Lecture notes: designing a minibinder against F17 fimbrial protein

The target is F17 fimbrial protein, a component of the hair-like fimbriae that bacteria use to attach to host surfaces. The binder is a 78-residue minibinder. All structures and outcomes here were computed, not measured, so experiments might show something different.

Target sequence: MKLYPSALITGLCGLLAMPAAMAADGTIDFLGRIIGPTCDINDGNPSFNVELPTVSTTALSVVGKSAGRQPFQIRLTGCVPETGRVMTYFEPGPTINPRTGRLITNTGVGQAGNVEVGLLNNQQRTMDLREGPGFQDSQVVDITAGNAYLDYFAEYMPVGSVTPGDVRTQVRYSIVHY
Starting design: MIKFSGPYELYDYRELSDGNRWFYYSSASKDGLDLAIFYDKRYKLVWVFFWDKDDNFLEVEEIPADEFDFSDYGIEED

Predicted starting complex, target first:
Amino acid sequence: MKLYPSALITGLCGLLAMPAAMAADGTIDFLGRIIGPTCDINDGNPSFNVELPTVSTTALSVVGKSAGRQPFQIRLTGCVPETGRVMTYFEPGPTINPRTGRLITNTGVGQAGNVEVGLLNNQQRTMDLREGPGFQDSQVVDITAGNAYLDYFAEYMPVGSVTPGDVRTQVRYSIVHY
Amino acid sequence: MIKFSGPYELYDYRELSDGNRWFYYSSASKDGLDLAIFYDKRYKLVWVFFWDKDDNFLEVEEIPADEFDFSDYGIEED
């Protein structure tokens, strides 16, 4: 760095020492942002409801024989980067039945009994929600032009003698980027 | 809050690909409970699931990991 010699610069006053000019001529600020991969989920509504069909207990009379299979979709748009691969991870939580890998449903007055909700991948194979990322049998899909469509199914699964009532359950999820 | 009716024996566990684990306990008492315990390290939450000996699901409890006594179940924190 070449600087003004402070002792060689004198003013008209004759008694002032020349200040040492160690300052730069100016500052360049470099400002930016680094983000991870992102998508907009379901047009900004990432928490959403899936309405299962109303079914009779007679359709759920055999333990292990499901009914009421309902497709649902997680729609990704505006993905950055616009290409890549994504999967839904259905996260652990209080509704994951550790004995079955299905969703536990609400109990109590007015709630159906002896029924769970199973989730299936886009090949209609049952997923095991006890598993970690990449081991639930959730499909990996490509992002094309910033879009990806993650298709699943939900269904009632009798686990005993089903009693009539409302069925409610939930699961948290995240989008895994490759 | 469900009361425990006796000592619990770990009879299985299941390690996931992310390092989280399911732990499965059974009471020695025939009138006791069966448990499944999951520690979610990402959210620092513990889920405790309860069944009776007839395999009826009873309830699930959510417990912050810093309020859960892992030593009561022989679980090592990592």
């Amino acid at each position: 760095m070449k600087l003004y010699p402070s002792a060689l610069i004198t003013g008209l006053c004759g008694l002032l020492a020349m200040p040492a000019a160690m300052a730069a001529d100016g500052t360049i600020d470099f400002l930016g942002r680094i983000i991870g991969p992102t998508c907009d989920i379901n047009d900004g509504n990432p928490s959403f409801n899936v309405e299962l069909p109303t079914v009779s207990t007679t359709a759920l009379s055999v333990v292990g024989k499901s009914a009421g299979r309902q497709p649902f979709q997680i729609r990704l748009t505006g993905c950055v980067p616009e290409t890549g691969r994504v999967m839904t991870y259905f996260e652990p939580g209080p509704t994951i039945n550790p004995r079955t890998g299905r969703l536990i449903t609400n109990t109590g007055v007015g709630q159906a009994g002896n029924v769970e909700v199973g989730l299936l991948n886009n090949q209609q194979r049952t997923m095991d929600l006890r598993e970690g990322p990449g081991f639930q049998d959730s499909q990996v899909v490509d992002i094309t032009a910033g879009n990806a469509y993650l298709d699943y199914f939900a269904e009632y699964m009798p686990v005993g003698s089903v009693t009539p009532g409302d069925v409610r359950t939930q699961v948290r999820y995240s989008i895994v980027h490759y | 809050m469900i009361k425990f009716s006796g000592p619990y024996e770990l009879y299985d566990y299941r390690e996931l690909s992310d390092g989280n684990r399911w732990f499965y306990y059974s009471s020695a008492s025939k009138d006791g409970l069966d448990l499944a315990i999951f520690y979610d390290k990402r959210y620092k939450l513990v889920w405790v699931f309860f069944w009776d000996k007839d395999d009826n699901f009873l309830e699930v409890e959510e417990i912050p990991a810093d309020e859960f006594d892992f030593s009561d179940y022989g679980i090592e924190e990592d």

The starting design was modelled against a surface made mostly of target loops. At its centre lay a run rich in proline, from the target's Glu91 to Arg99. The binder's strands covered it with aromatic side chains: Phe38, Trp47, Phe49 and Trp51, along with Trp22 and Tyr24. To one side, the binder's Arg14, Leu16, Ser17 and Asp18 met a second target loop running from Arg130 to Phe135. Charge pairs framed the contact, with the binder's Asp34 and Asp55 on the target's Arg99, and its Arg42 on the target's Glu91. Each step below swapped one or two binder residues in the running best, which at first was this starting design.

1. Step 1 was Phe49 to Val. Phe49 sat on a central strand, and its ring packed against the target's Pro94, Ile96, Pro98 and Ile104. The variant was predicted to bind far worse, so the starting design remained the running best. The model gave no reliable placement for Val49, so its contacts are unknown. A likely reason is size: Val is much smaller than Phe and has no ring to spread over four residues.

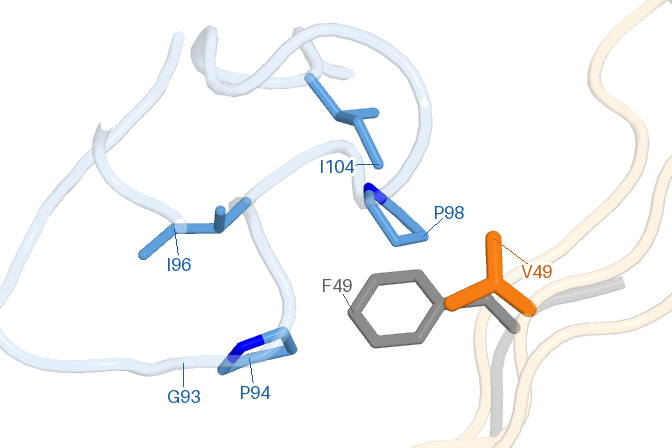
Phe49 to Val in close-up, old side chain gray, new one orange, and the target's Gly93, Pro94, Ile96, Pro98 and Ile104 blue. These views use one predicted model apiece and draw its polar contacts as dashes; a bond that most other predictions lack is treated as absent in the text.

2. Step 2 was Trp51 to Arg, on the same strand. Trp51 had packed on the target's Pro98 and Arg99. Predicted binding was greatly reduced, and the running best did not change. No trustworthy pose came out for Arg51. Charge offers a plausible explanation, since the swap put a positive side chain where the old one had lain against the target's own positive Arg99.

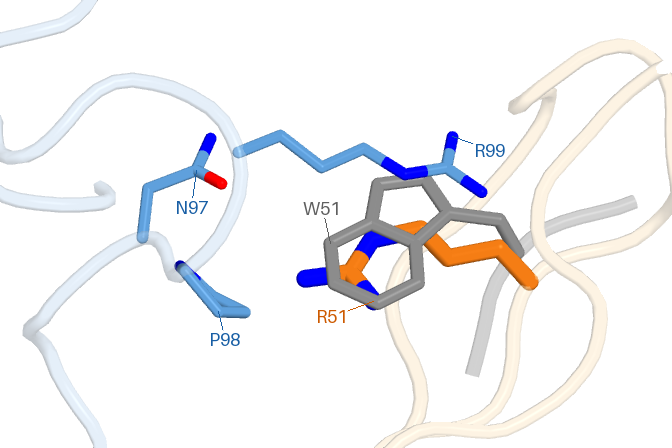
Trp51 to Arg, with the variant laid onto the earlier design's pose, beside the target's Asn97, Pro98 and Arg99.

3. Step 3 returned to the central strand with Phe49 to Leu. The residue being replaced was again the ring touching the target's Pro94, Ile96, Pro98 and Ile104. This variant ranked far worse, and the running best was kept. Where Leu49 would sit could not be modelled with confidence. Leu is greasy and larger than Val, so the shared shortfall of the two may lie in the missing aromatic ring.

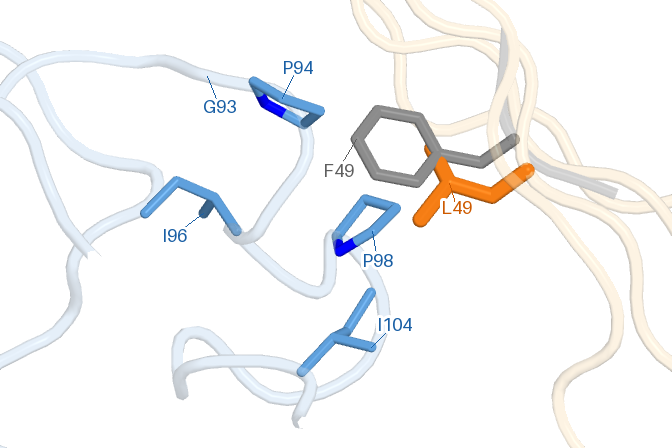
Phe49 to Leu, shown with the target's Gly93, Pro94, Ile96, Pro98 and Ile104.

4. Step 4 made two swaps, Arg14 to Met and Asp18 to Gln. Arg14, on the first strand, formed a salt bridge with the target's Glu131 while lying close to the like-charged Arg130. Asp18, in the loop that follows, packed on the target's Pro133. The pair was predicted to bind far worse and was dropped. The contacts of both new residues stayed unresolved. Both swaps removed a charge, and losing the salt bridge to Glu131 may have mattered, but this step cannot divide the blame.

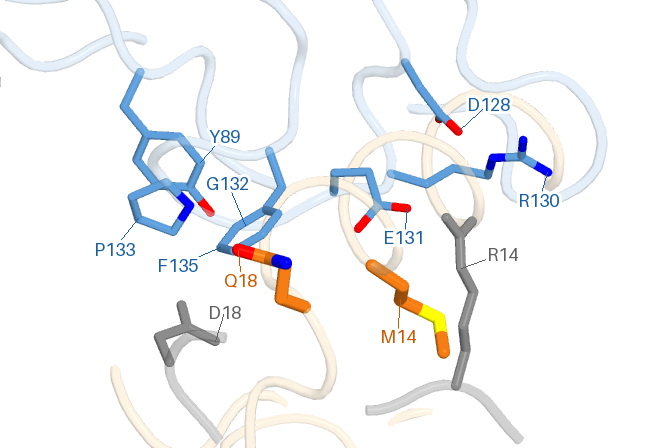
Arg14 to Met and Asp18 to Gln, laid onto the earlier design's pose, with the target's Tyr89, Asp128, Arg130, Glu131, Gly132, Pro133 and Phe135.

5. Step 5 combined Arg14 to Gln with Ser17 to Phe. Arg14 held the same salt bridge to Glu131. Ser17, in the neighbouring loop, used its side chain to hydrogen-bond to the backbone of the target's Pro133 and also packed on Phe135. Predicted binding was again much reduced, leaving the starting design in place. Neither new side chain could be placed reliably. Gln is polar but uncharged, and Phe cannot hydrogen-bond through its side chain, so either loss could have contributed.

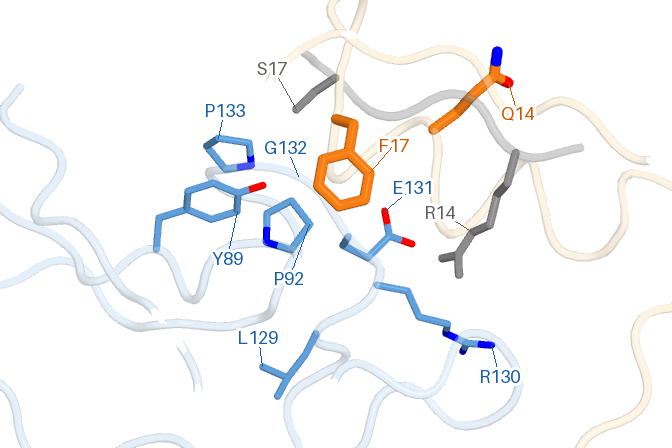
Arg14 to Gln and Ser17 to Phe, laid onto the earlier design's pose, with the target's Tyr89, Pro92, Leu129, Arg130, Glu131, Gly132 and Pro133.

6. Step 6 paired Asp18 to Val with Phe38 to Tyr. Asp18 rested on the target's Pro133, and Phe38, on the third strand, packed on Pro92. The double variant ranked far worse and was not carried forward. With no dependable pose for either residue, the contacts do not explain the result, and nothing separates the two swaps.

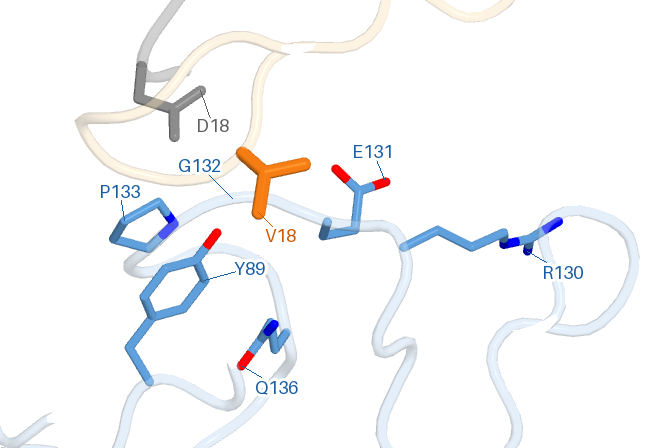
Asp18 to Val, laid onto the earlier design's pose, with the target's Tyr89, Arg130, Glu131, Gly132, Pro133 and Gln136.

7. Step 7 was Val60 to Met. Val60, on the last strand, packed on the target's Pro94. The variant was predicted to bind worse, a plain drop rather than a large one, and the running best stood. Met60 had no clear modelled position. Its longer side chain may simply have been too big for the space that Val filled.

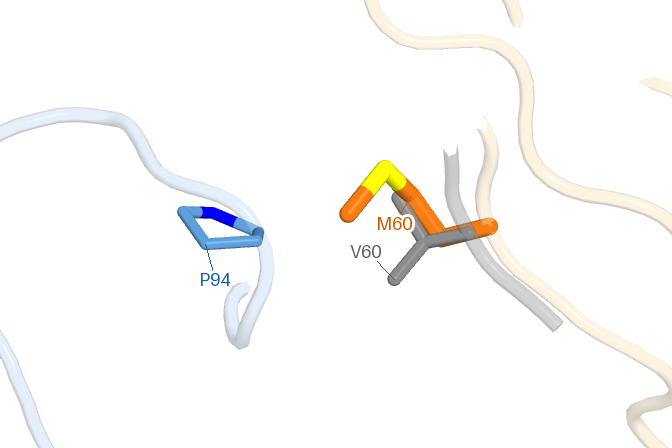
Val60 to Met beside the target's Pro94.

8. Step 8 was Arg14 to Leu, made alone. Arg14 still had its salt bridge with the target's Glu131 and its like-charged neighbour Arg130. Predicted binding was far worse, and the starting design was kept once more. Leu14 could not be placed with confidence. Since no second swap was involved, the drop belongs to this position, probably because Leu has no charge to offer Glu131.

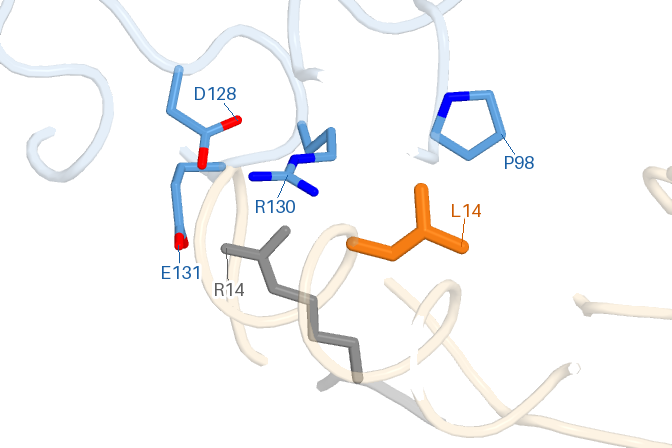
Arg14 to Leu, laid onto the earlier design's pose, with the target's Pro98, Asp128, Arg130 and Glu131.

9. Step 9 was Phe38 to Asn. Phe38, on the third strand, packed on the target's Pro92. The variant was predicted to bind far better and became the running best. Asn38 itself made only marginal contact with Pro92. Instead, the binder's Tyr43 and Trp47 now packed on Pro92 and Trp22 reached Ile96, while Leu16 lost its contact with Gly132. Perhaps the smaller side chain left room for Tyr43 and Trp47 at Pro92.

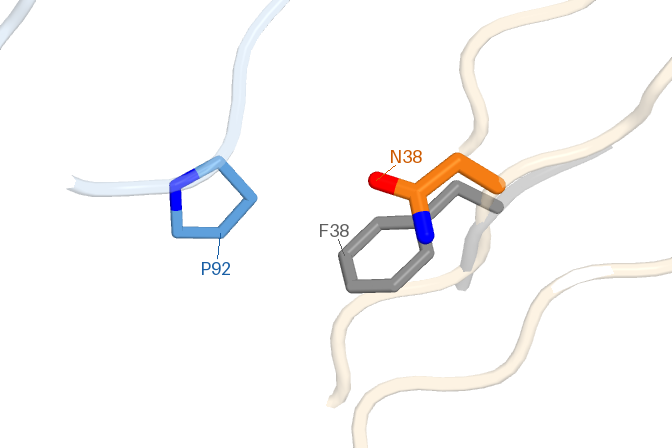
Phe38 to Asn beside the target's Pro92.

10. Step 10, built on the Asn38 design, was Phe49 to Trp. Phe49 still covered the target's Pro94, Ile96, Pro98 and Ile104. The variant ranked far worse, so the Asn38 design stayed the running best. This time the pose was clear: Trp49 packed on Pro94 and Pro98 and its side chain hydrogen-bonded to the backbone of Pro94, but its contacts with Ile96 and Ile104 were gone. Elsewhere, Asp18 lost a hydrogen bond to Tyr89, and Trp22 lost Ile96. The larger ring system probably fitted this spot less well than Phe.

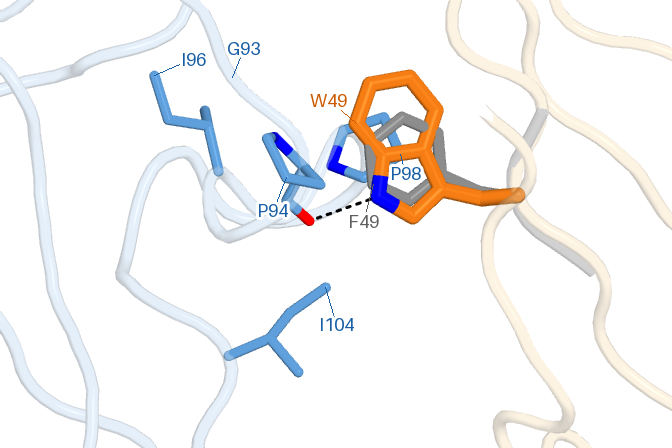
Phe49 to Trp with the target's Gly93, Pro94, Ile96, Pro98 and Ile104.

11. Step 11 made two swaps, Phe23 to Ile and Asn38 to Met. Phe23, on the second strand, had no lasting contact with the target, and Asn38 only grazed Pro92. Together they were predicted to bind far better, and the design with Ile23 and Met38 became the running best. Ile23 packed on the target's Pro98 and Arg130, while Met38 made only slight contact with Pro92, Gly93 and Ile96. Leu16 gained Arg130, and Ser17 hydrogen-bonded to Glu131 through both backbone and side chain. In exchange, Asp18 lost its bond to Tyr89, and Trp22 lost Ile96 and Pro98. The new greasy contact of Ile23 may have helped, though the swaps were not tested apart.

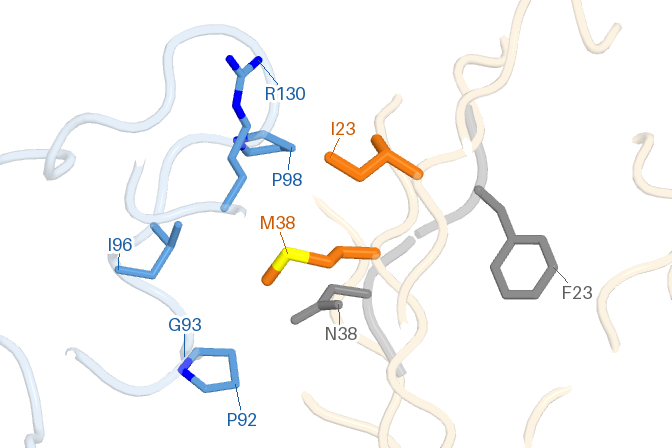
Phe23 to Ile and Asn38 to Met with the target's Pro92, Gly93, Ile96, Pro98 and Arg130.

12. Step 12 was Val60 to Ile, in the Ile23 and Met38 design. Val60 packed on the target's Pro94. Predicted binding was greatly reduced, and the running best was unchanged. Ile60 kept the Pro94 contact and Arg14 gained a salt bridge with Asp128, yet Phe49 no longer packed on Pro94. The extra bulk of Ile may have crowded Phe49 there.

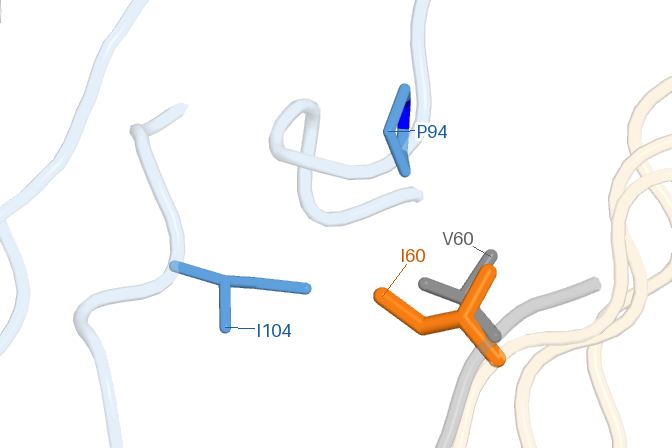
Val60 to Ile with the target's Pro94 and Ile104.

13. Step 13 joined Tyr25 to Gln with Asp55 to Glu. The side chain of Tyr25, on the second strand, hydrogen-bonded to the backbone of the target's Pro98, and Asp55, in a loop, formed a salt bridge with Arg99. The pair was predicted to bind worse, by a plain margin, and was set aside. Gln25 just brushed Arg99, and Glu55 had no steady contact, although Arg14 gained a salt bridge with Asp128. The two lost polar links probably outweighed that gain, but their shares are unknown.

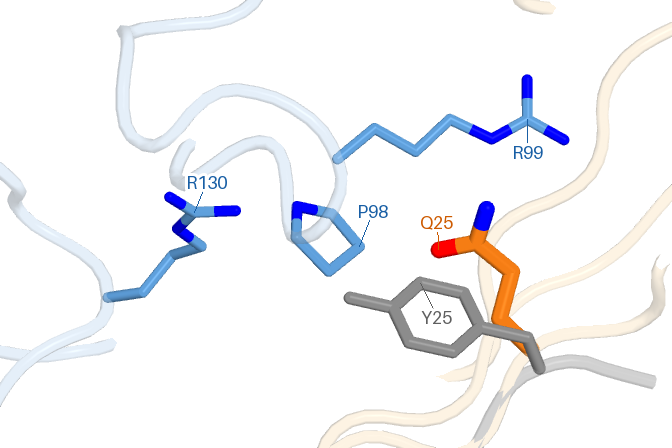
Tyr25 to Gln with the target's Pro98, Arg99 and Arg130.

14. Step 14 paired Arg21 to Ile with Ile23 to Phe. Arg21, on the second strand, hydrogen-bonded to the target's Tyr89 and to the backbone of Arg130 and Glu131, and packed on Pro92 and Arg130. Ile23 packed on Pro98 and Arg130. The variant ranked far worse and was not kept. The whole pose moved, and neither new residue held a steady contact. Leu16 regained Gly132 but lost Arg130, Trp22 regained Ile96 and Pro98, and both Ser17 bonds to Glu131 disappeared. Ile cannot replace Arg's hydrogen bonds, a likely part of the loss, though the second swap clouds the reading.

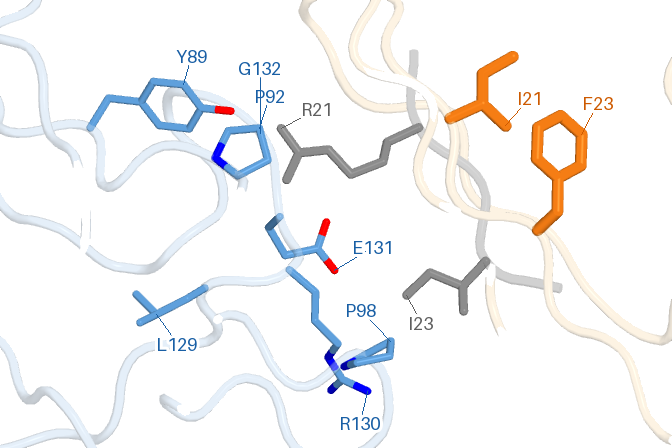
Arg21 to Ile and Ile23 to Phe with the target's Tyr89, Pro92, Pro98, Leu129, Arg130, Glu131 and Gly132.

15. Step 15 was Arg21 to Phe, alone. The old residue had the same network of hydrogen bonds and packing contacts. Predicted binding was far worse, so the Ile23 and Met38 design remained the running best. Phe21 packed on Pro92 only. Met38 gained packing on Pro92 and Arg42 a salt bridge with Glu91, but Ser17 lost both bonds to Glu131 and Asp18 lost Phe135. Phe can pack but cannot hydrogen-bond through its side chain, which probably explains much of the drop.

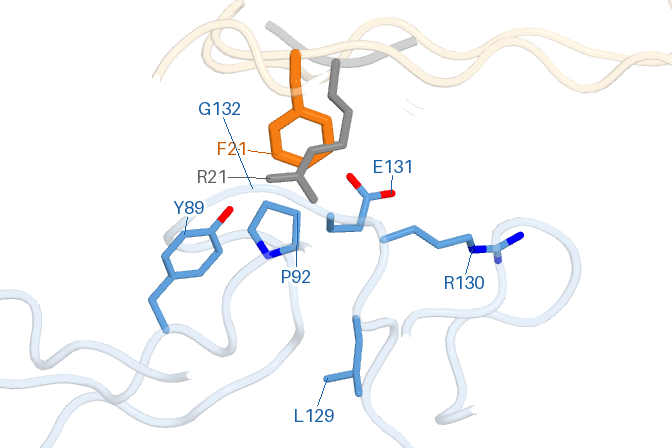
Arg21 to Phe with the target's Tyr89, Pro92, Leu129, Arg130, Glu131 and Gly132.

The overall best was therefore the design from step 11, which differs from the start by Phe23 to Ile and Phe38 to Met. It was predicted to bind far better than the starting design.

Final design: MIKFSGPYELYDYRELSDGNRWIYYSSASKDGLDLAIMYDKRYKLVWVFFWDKDDNFLEVEEIPADEFDFSDYGIEED

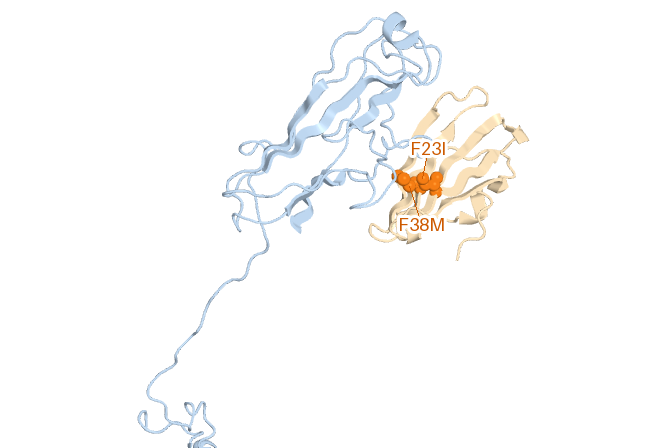
The whole final complex, target pale blue and binder pale orange, with the side chains that differ from the start as orange spheres.

What this target wants from a binder

The predictions favor an aromatic centre against the target's proline-rich loop. Position 49 should be Phe: Val, Leu and Trp all ranked far worse, so both the ring and its size seem to count. Position 51 favors Trp over Arg, next to the target's Arg99. At position 60 the compact Val was preferred to both Met and Ile, so avoid adding bulk there.

Polar anchors matter at the edge. Position 14 favors Arg, facing Glu131: Leu alone ranked far worse, as did the pairs containing Met or Gln. Position 21 also favors Arg, whose hydrogen bonds to Tyr89 and the Arg130 and Glu131 backbone were not replaced by Phe, or by Ile in a paired swap.

Other lessons are less certain. At position 38, Asn alone ranked far better than Phe, and Met did well only alongside Ile23, so heavy aromatic packing on Pro92 from here seems unnecessary. Ile at position 23 looks useful, but was never tested by itself. Keeping Tyr25 and Asp55, which reach Pro98 and Arg99, is the cautious choice, as is keeping Ser17 and Asp18 near the second loop, since changes at all four were tried only in pairs.